The target was a bacterial four-helix bundle protein. Its binding site ran along neighboring helices and a connecting loop, mixing hydrophobic patches with polar and charged side chains.

Target sequence: MEIDANDIYEKIIQAAEASFKEGWLAVKSYAPAEFRKMSVQLADVAQNVALYQADKNQGYSPKTAKILVKMQRTSCEAVLVAITQLTLITVQKALNAIMKVLRNAFGGVLAAVV

Starting sequence of the 67-residue binder: SREKVEKLLEKIYIRQKKAKAAVFRLFRFFSGSDEFISFLFRIIRLVSNSFYYTQQFLQGALKKLNN

All structures and outcomes described here were computed, and none was verified by measurement. Each trial made replacements in the best binder so far, termed the parent, and was compared with it.

The first trial, E10K, reversed the charge of binder Glu10, which formed a salt bridge with target Lys63 and rested on Ile67. The predicted effect on binding was about neutral, and the parent was kept. Lysine retained the Ile67 contact despite a like charge nearby, suggesting that the bridge mattered little.

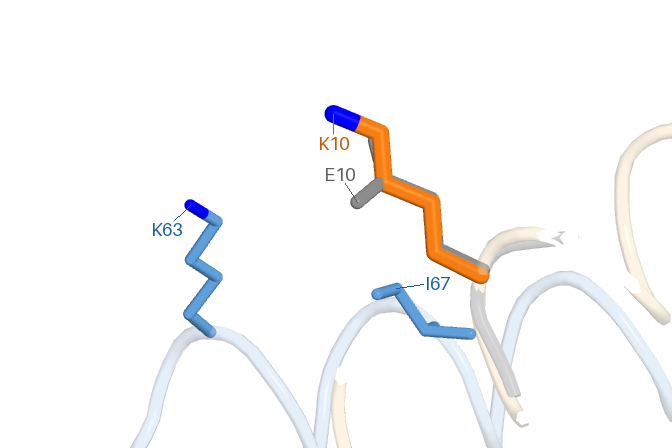
E10K beside target Lys63 and Ile67, with the old side chain gray, the new one orange and target residues blue. Here and below, any dashes link polar atoms that lie close in one sampled model; only those that persist from model to model count as bonds in the text.

In trial 2, Q55L replaced binder Gln55, which lay against target Leu68 and Met71. This sequence was predicted to bind more loosely and was discarded. Leucine touched the same residues, so the contacts did not explain the loss.

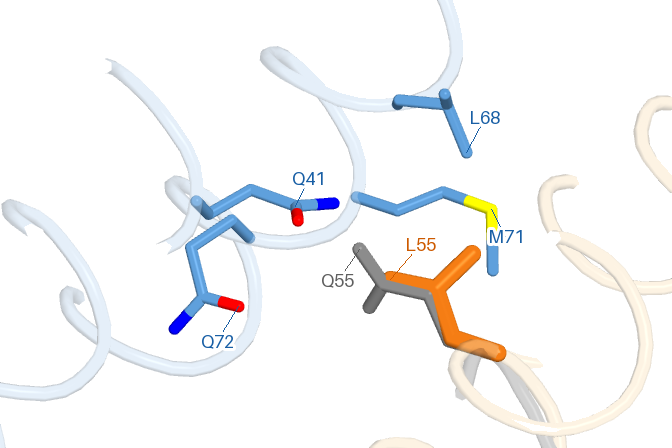
Q55L with target Gln41, Leu68, Met71 and Gln72.

Trial 3 paired Q16M with L62F. Binder Gln16 hydrogen-bonded to the backbone of target Met71 and packed against Met71 and Thr74, while binder Leu62 touched target Tyr60. The variant was predicted to be strongly destabilizing for binding. No reliable complex emerged, and neither replacement could be singled out.

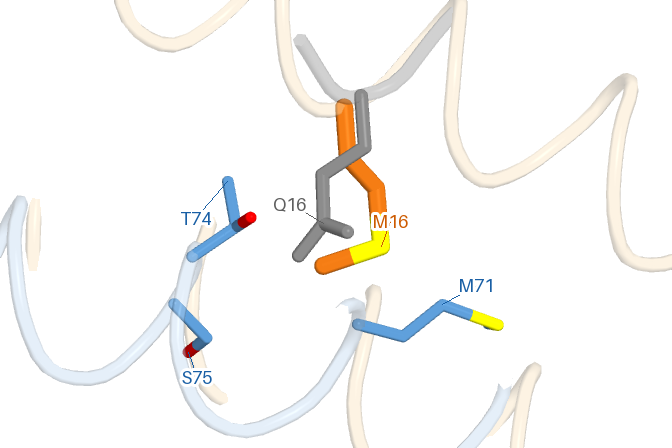
Q16M with target Met71, Thr74 and Ser75.

Trial 4 combined E10Q, Q59E and L65I. Besides Glu10, these affected binder Gln59, hydrogen-bonded to target Gln41, Asp44 and Tyr60, and binder Leu65, which grazed target Asn57. According to the prediction, the binder became far worse at holding the target. Its placement was uncertain, although a new negative charge beside Asp44 was a plausible cause.

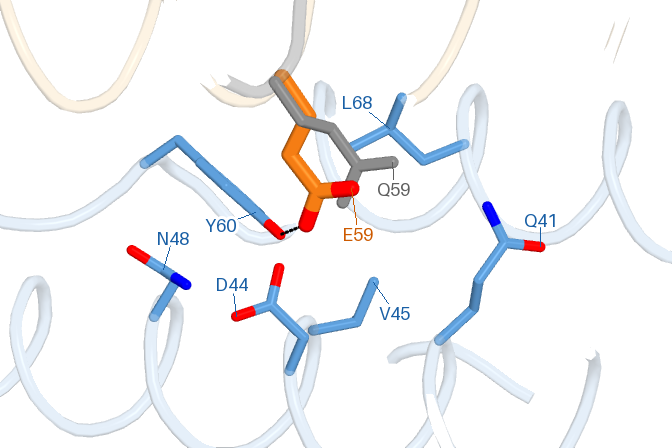
Q59E with target Gln41, Asp44, Tyr60 and Leu68.

Trial 5 made R2M and Q16A, altering binder Arg2, which hydrogen-bonded to the target backbone at Asn57 and Gly59, along with Gln16. The predicted effect was severely detrimental, and no dependable binding geometry was found. Neither new side chain could donate a hydrogen bond, so either might have been responsible.

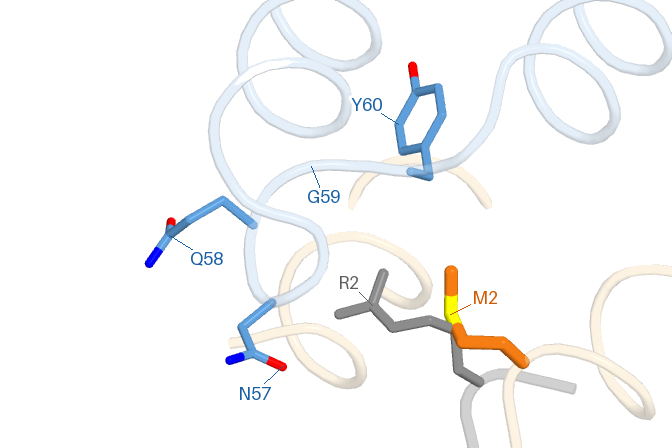
R2M with target Asn57, Gln58, Gly59 and Tyr60.

In trial 6, S48L enlarged binder Ser48, which only brushed target Ser75 and Val79. The sequence was predicted to bind about as tightly, and the parent remained. Leucine settled against target Ser75 and Ala78, apparently fitting without adding much.

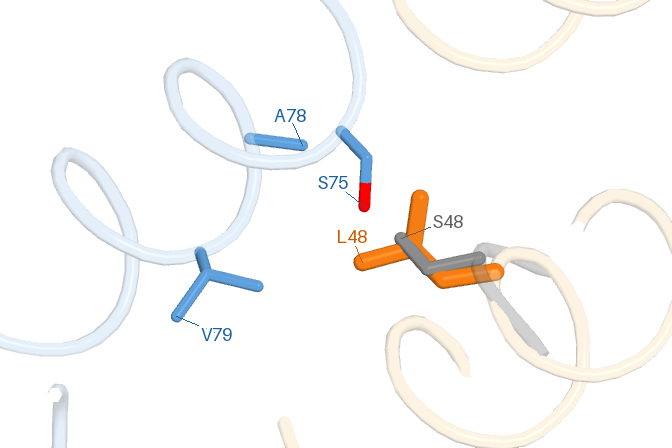
S48L with target Ser75, Ala78 and Val79.

Trial 7 tested F27I, where the ring of binder Phe27 lay on target Ala82. The predicted verdict was stabilizing for binding, and this variant became the parent. Isoleucine made no persistent target contact, leaving the gain unexplained.

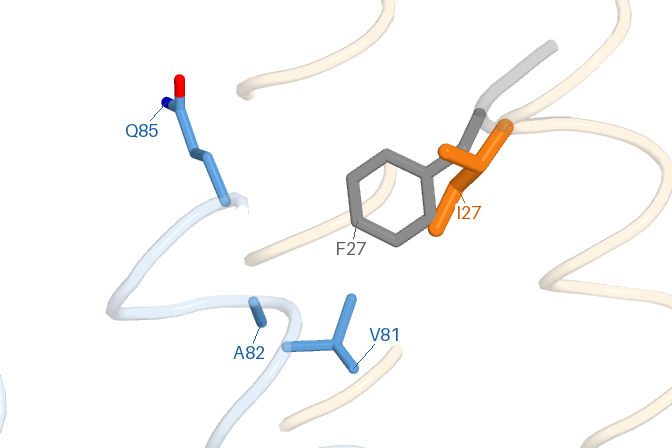
F27I with target Val81, Ala82 and Gln85.

Trial 8 brought together Y13F, D34R and F51L. Binder Tyr13 packed against target Ile67, Lys70 and Met71, whereas Asp34 and Phe51 had no lasting target contact. According to the prediction, the binder held the target better, and all three replacements were carried forward. Phe13 kept Lys70 and Met71, Leu51 grazed target Ser75, and Arg34 stayed clear. Elsewhere, binder Gln16 gained a hydrogen bond to Ser75, and binder Ile27 and Phe41 reached target Ala82 and Tyr30, respectively, while some other contacts lapsed. Credit could not be divided.

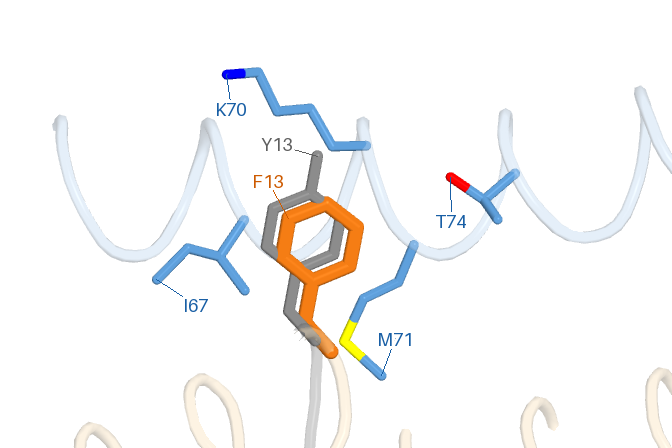
Y13F with target Ile67, Lys70, Met71 and Thr74.

Trial 9 introduced E6F and Q16L. Binder Glu6 hydrogen-bonded to target Thr64, and Gln16 to Met71 and Ser75. The predicted effect was strongly unfavorable. Phe6 lay on target Lys63, Thr64 and Ile67, and Leu16 on Met71 and Thr74, but hydrophobic packing apparently could not compensate for the lost hydrogen bonds.

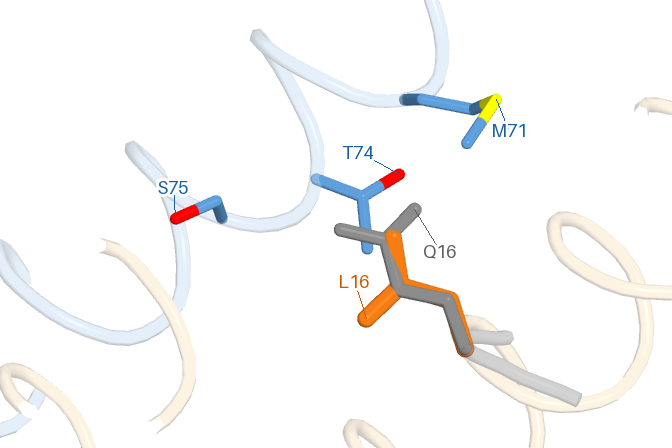
Q16L with target Met71, Thr74 and Ser75.

Trial 10 combined A19F and K20Q. Binder Ala19 made no regular target contact, while Lys20 formed a salt bridge with target Glu77 and touched Thr74 and Leu88. This sequence was predicted to bind more tightly and became the parent. Gln20 hydrogen-bonded to Glu77 and the Thr74 backbone, and Phe19 remained off the interface. The amide may have suited this polar spot better, though its contribution was not isolated.

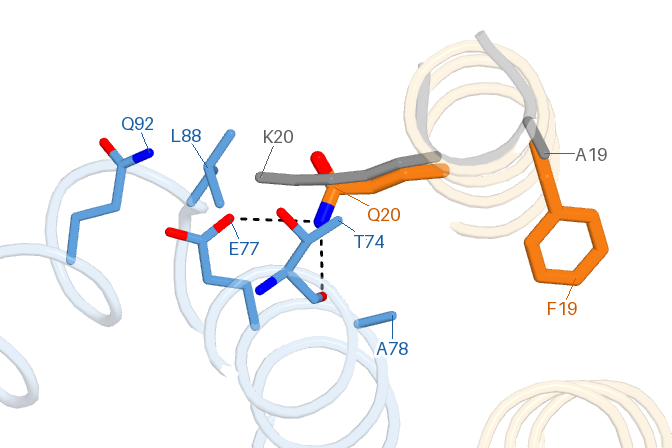
K20Q and A19F with target Thr74, Glu77, Ala78 and Leu88.

In trial 11, Q59F replaced the binder glutamine that linked target Gln41, Asp44 and Tyr60. The variant was predicted to destabilize binding greatly. The ring packed on target Tyr60, Thr64 and Leu68, but those hydrogen bonds vanished, as did one from binder Gln56 to Gln41. This polar cluster probably required a side chain that both donated and accepted hydrogen bonds.

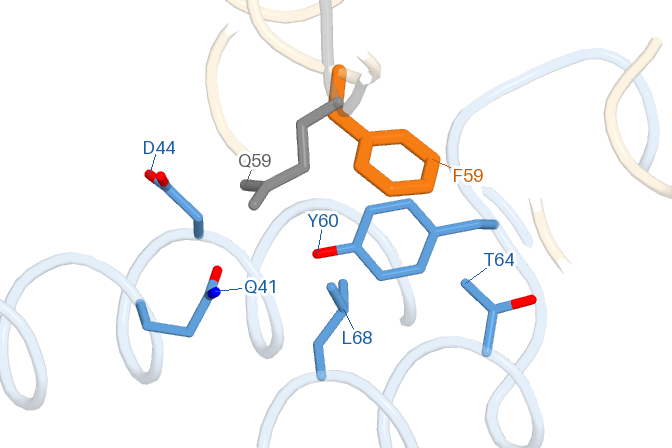
Q59F with target Gln41, Asp44, Tyr60, Thr64 and Leu68.

Trial 12 joined Y52V to Q55L. Binder Tyr52 covered target Lys37, Val40 and Gln41, and Gln55 now touched only Met71. According to the prediction, the binder's hold became much weaker. No trustworthy complex was obtained; Q55L had been unfavorable alone, but its share here was unknown.

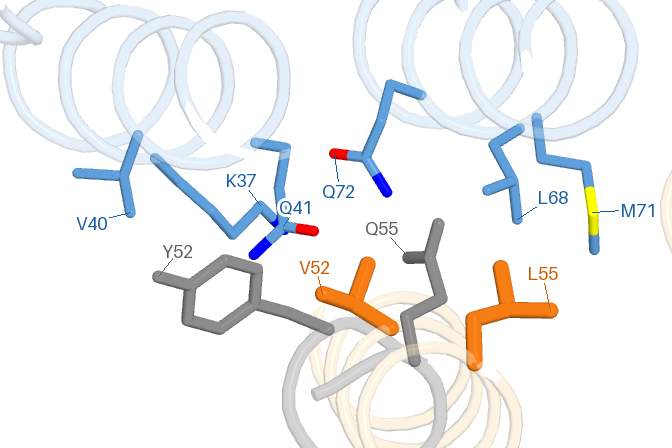
Q55L and Y52V with target Lys37, Val40, Gln41 and Met71.

Trial 13 comprised Q55L, Q56S and K63R. Binder Gln55 touched target Met71, Gln56 hydrogen-bonded to target Gln41, and binder Lys63 paired with target Asp44. The predicted effect was highly detrimental. Leu55 and Arg63 kept their partners, but Ser56 lost contact, probably being too short. The hydrogen bond from binder Gln16 to target Ser75 also disappeared, and no single cause was established.

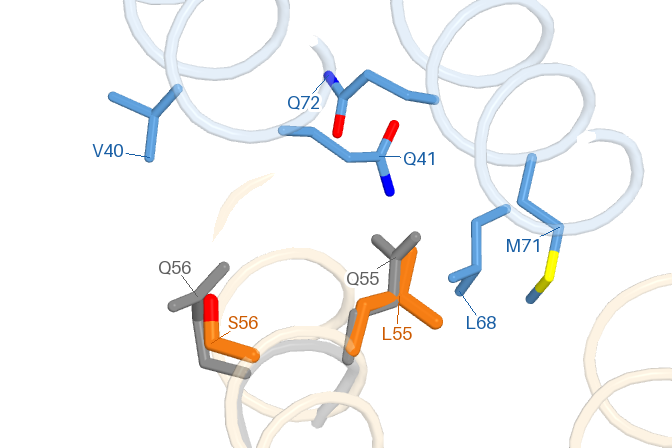
Q55L and Q56S with target Val40, Gln41, Leu68 and Met71.

Trial 14 made Y52V alone, removing the binder ring that spanned target Lys37, Val40 and Gln41. The sequence was predicted to bind far more loosely. Valine reached only Lys37, and binder Gln56 lost its bond to Gln41, suggesting that the broad ring both covered this surface and supported neighboring contacts.

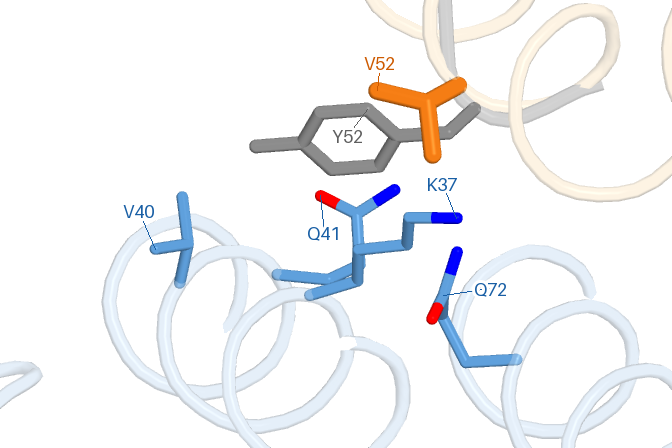
Y52V with target Lys37, Val40, Gln41 and Gln72.

In trial 15, F24E replaced binder Phe24, which sat on target Ala78, Val81 and Leu88. The predicted verdict was strongly destabilizing. Glutamate touched Leu88 and hydrogen-bonded to its backbone but left Ala78 and Val81. A charged group was probably a poor match for this hydrophobic patch.

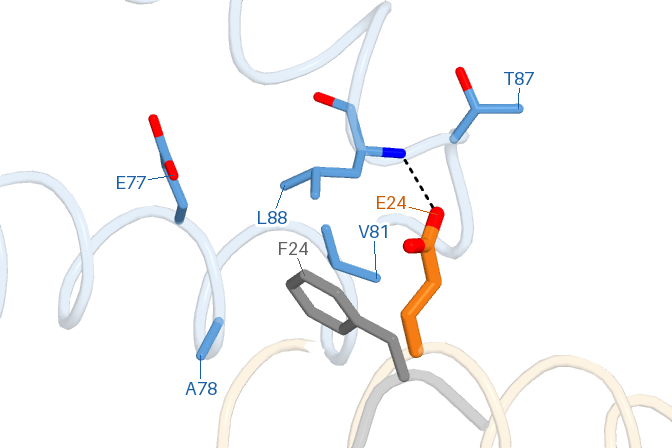
F24E with target Glu77, Ala78, Val81 and Leu88.

Trial 16 combined Q16E, Q55L and Q59F, affecting the binder glutamines that met target Met71, Ser75 and the cluster around Asp44. According to the prediction, the binder was far less able to hold the target. Its position could not be modelled reliably. Q55L and Q59F had each been unfavorable alone, so nothing could be concluded about Q16E.

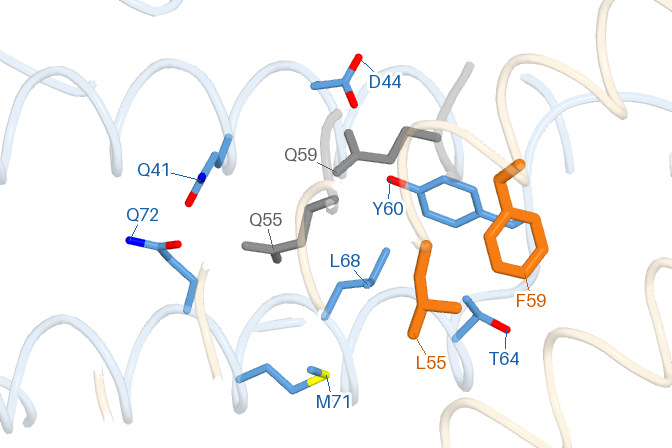
Q59F and Q55L with target Gln41, Asp44, Tyr60, Leu68 and Met71.

Trial 17 made V23K, Q55L and K63R. Binder Val23 had no stable target contact, Gln55 lay on target Met71, and binder Lys63 bridged to Asp44. The predicted effect was sharply unfavorable. Lys23 grazed target Ala78, Leu55 touched Leu68 and Met71, and Arg63 met Asn48 in place of Asp44. Binder Gln16 and Gln20 also lost bonds to target Ser75 and Glu77, so the damage may have been distributed.

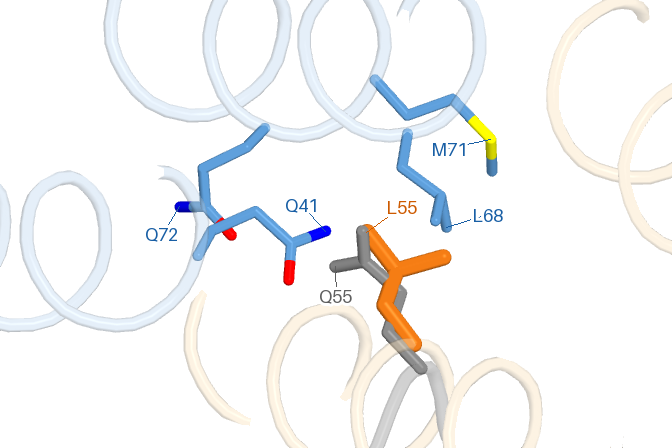
Q55L with target Gln41, Leu68, Met71 and Gln72.

Trial 18 paired E10Q with S48F. Binder Glu10 bridged to target Lys63, and Ser48 now hydrogen-bonded to target Glu34 and Lys37. The sequence was predicted to bind much more loosely. Gln10 kept only target Ile67, Phe48 lay on target Thr74, Ser75 and Ala78, and binder Gln16 lost its hydrogen bonds. Since an earlier parent had tolerated E10K and S48L, crowding of Gln16 by the larger ring was a plausible but unisolated cause.

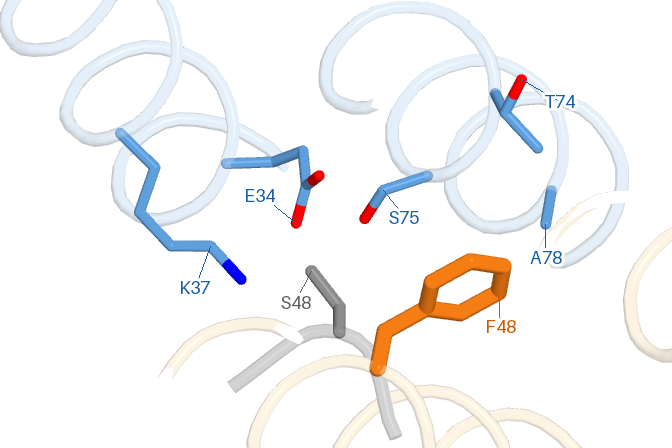
S48F with target Glu34, Lys37, Thr74, Ser75 and Ala78.

The best design overall came from trial 10 and carried Y13F, A19F, K20Q, F27I, D34R and F51L. Its interface was modelled with confidence, and it was predicted to bind far better than the starting binder.

Final sequence: SREKVEKLLEKIFIRQKKFQAAVFRLIRFFSGSREFISFLFRIIRLVSNSLYYTQQFLQGALKKLNN

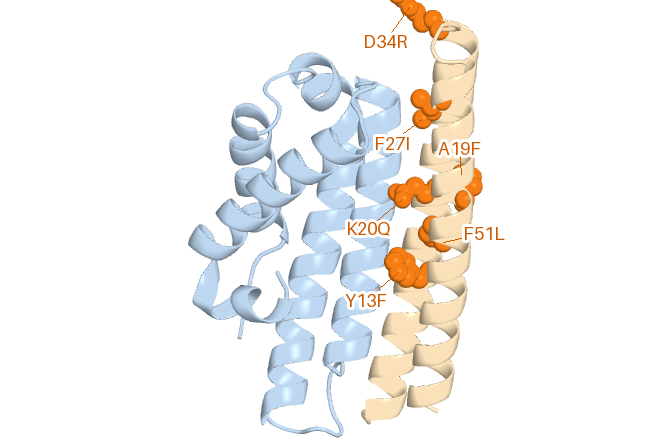
The final complex, with the target pale blue, the binder pale orange and side chains differing from the start shown as orange spheres.

The predictions favored a binder that matched the target's alternating hydrophobic and polar surfaces. The clearest preferences were for a large hydrophobic side chain at binder position 24, over target Ala78, Val81 and Leu88; a broad ring at 52, over target Lys37, Val40 and Gln41; and glutamine at 59, among target Gln41, Asp44 and Tyr60. Glutamine was also preferred to leucine at 55, and isoleucine to phenylalanine at 27. Evidence from combined replacements supported Phe13 beside target Met71, and binder glutamines at 16, 20 and 56 as hydrogen-bonding partners. The charge at position 10 appeared to matter little. The changes to avoid were charging position 24, shrinking 52, possibly placing a ring at 48, and trading the interface glutamines for hydrophobic residues, even where these packed against the target.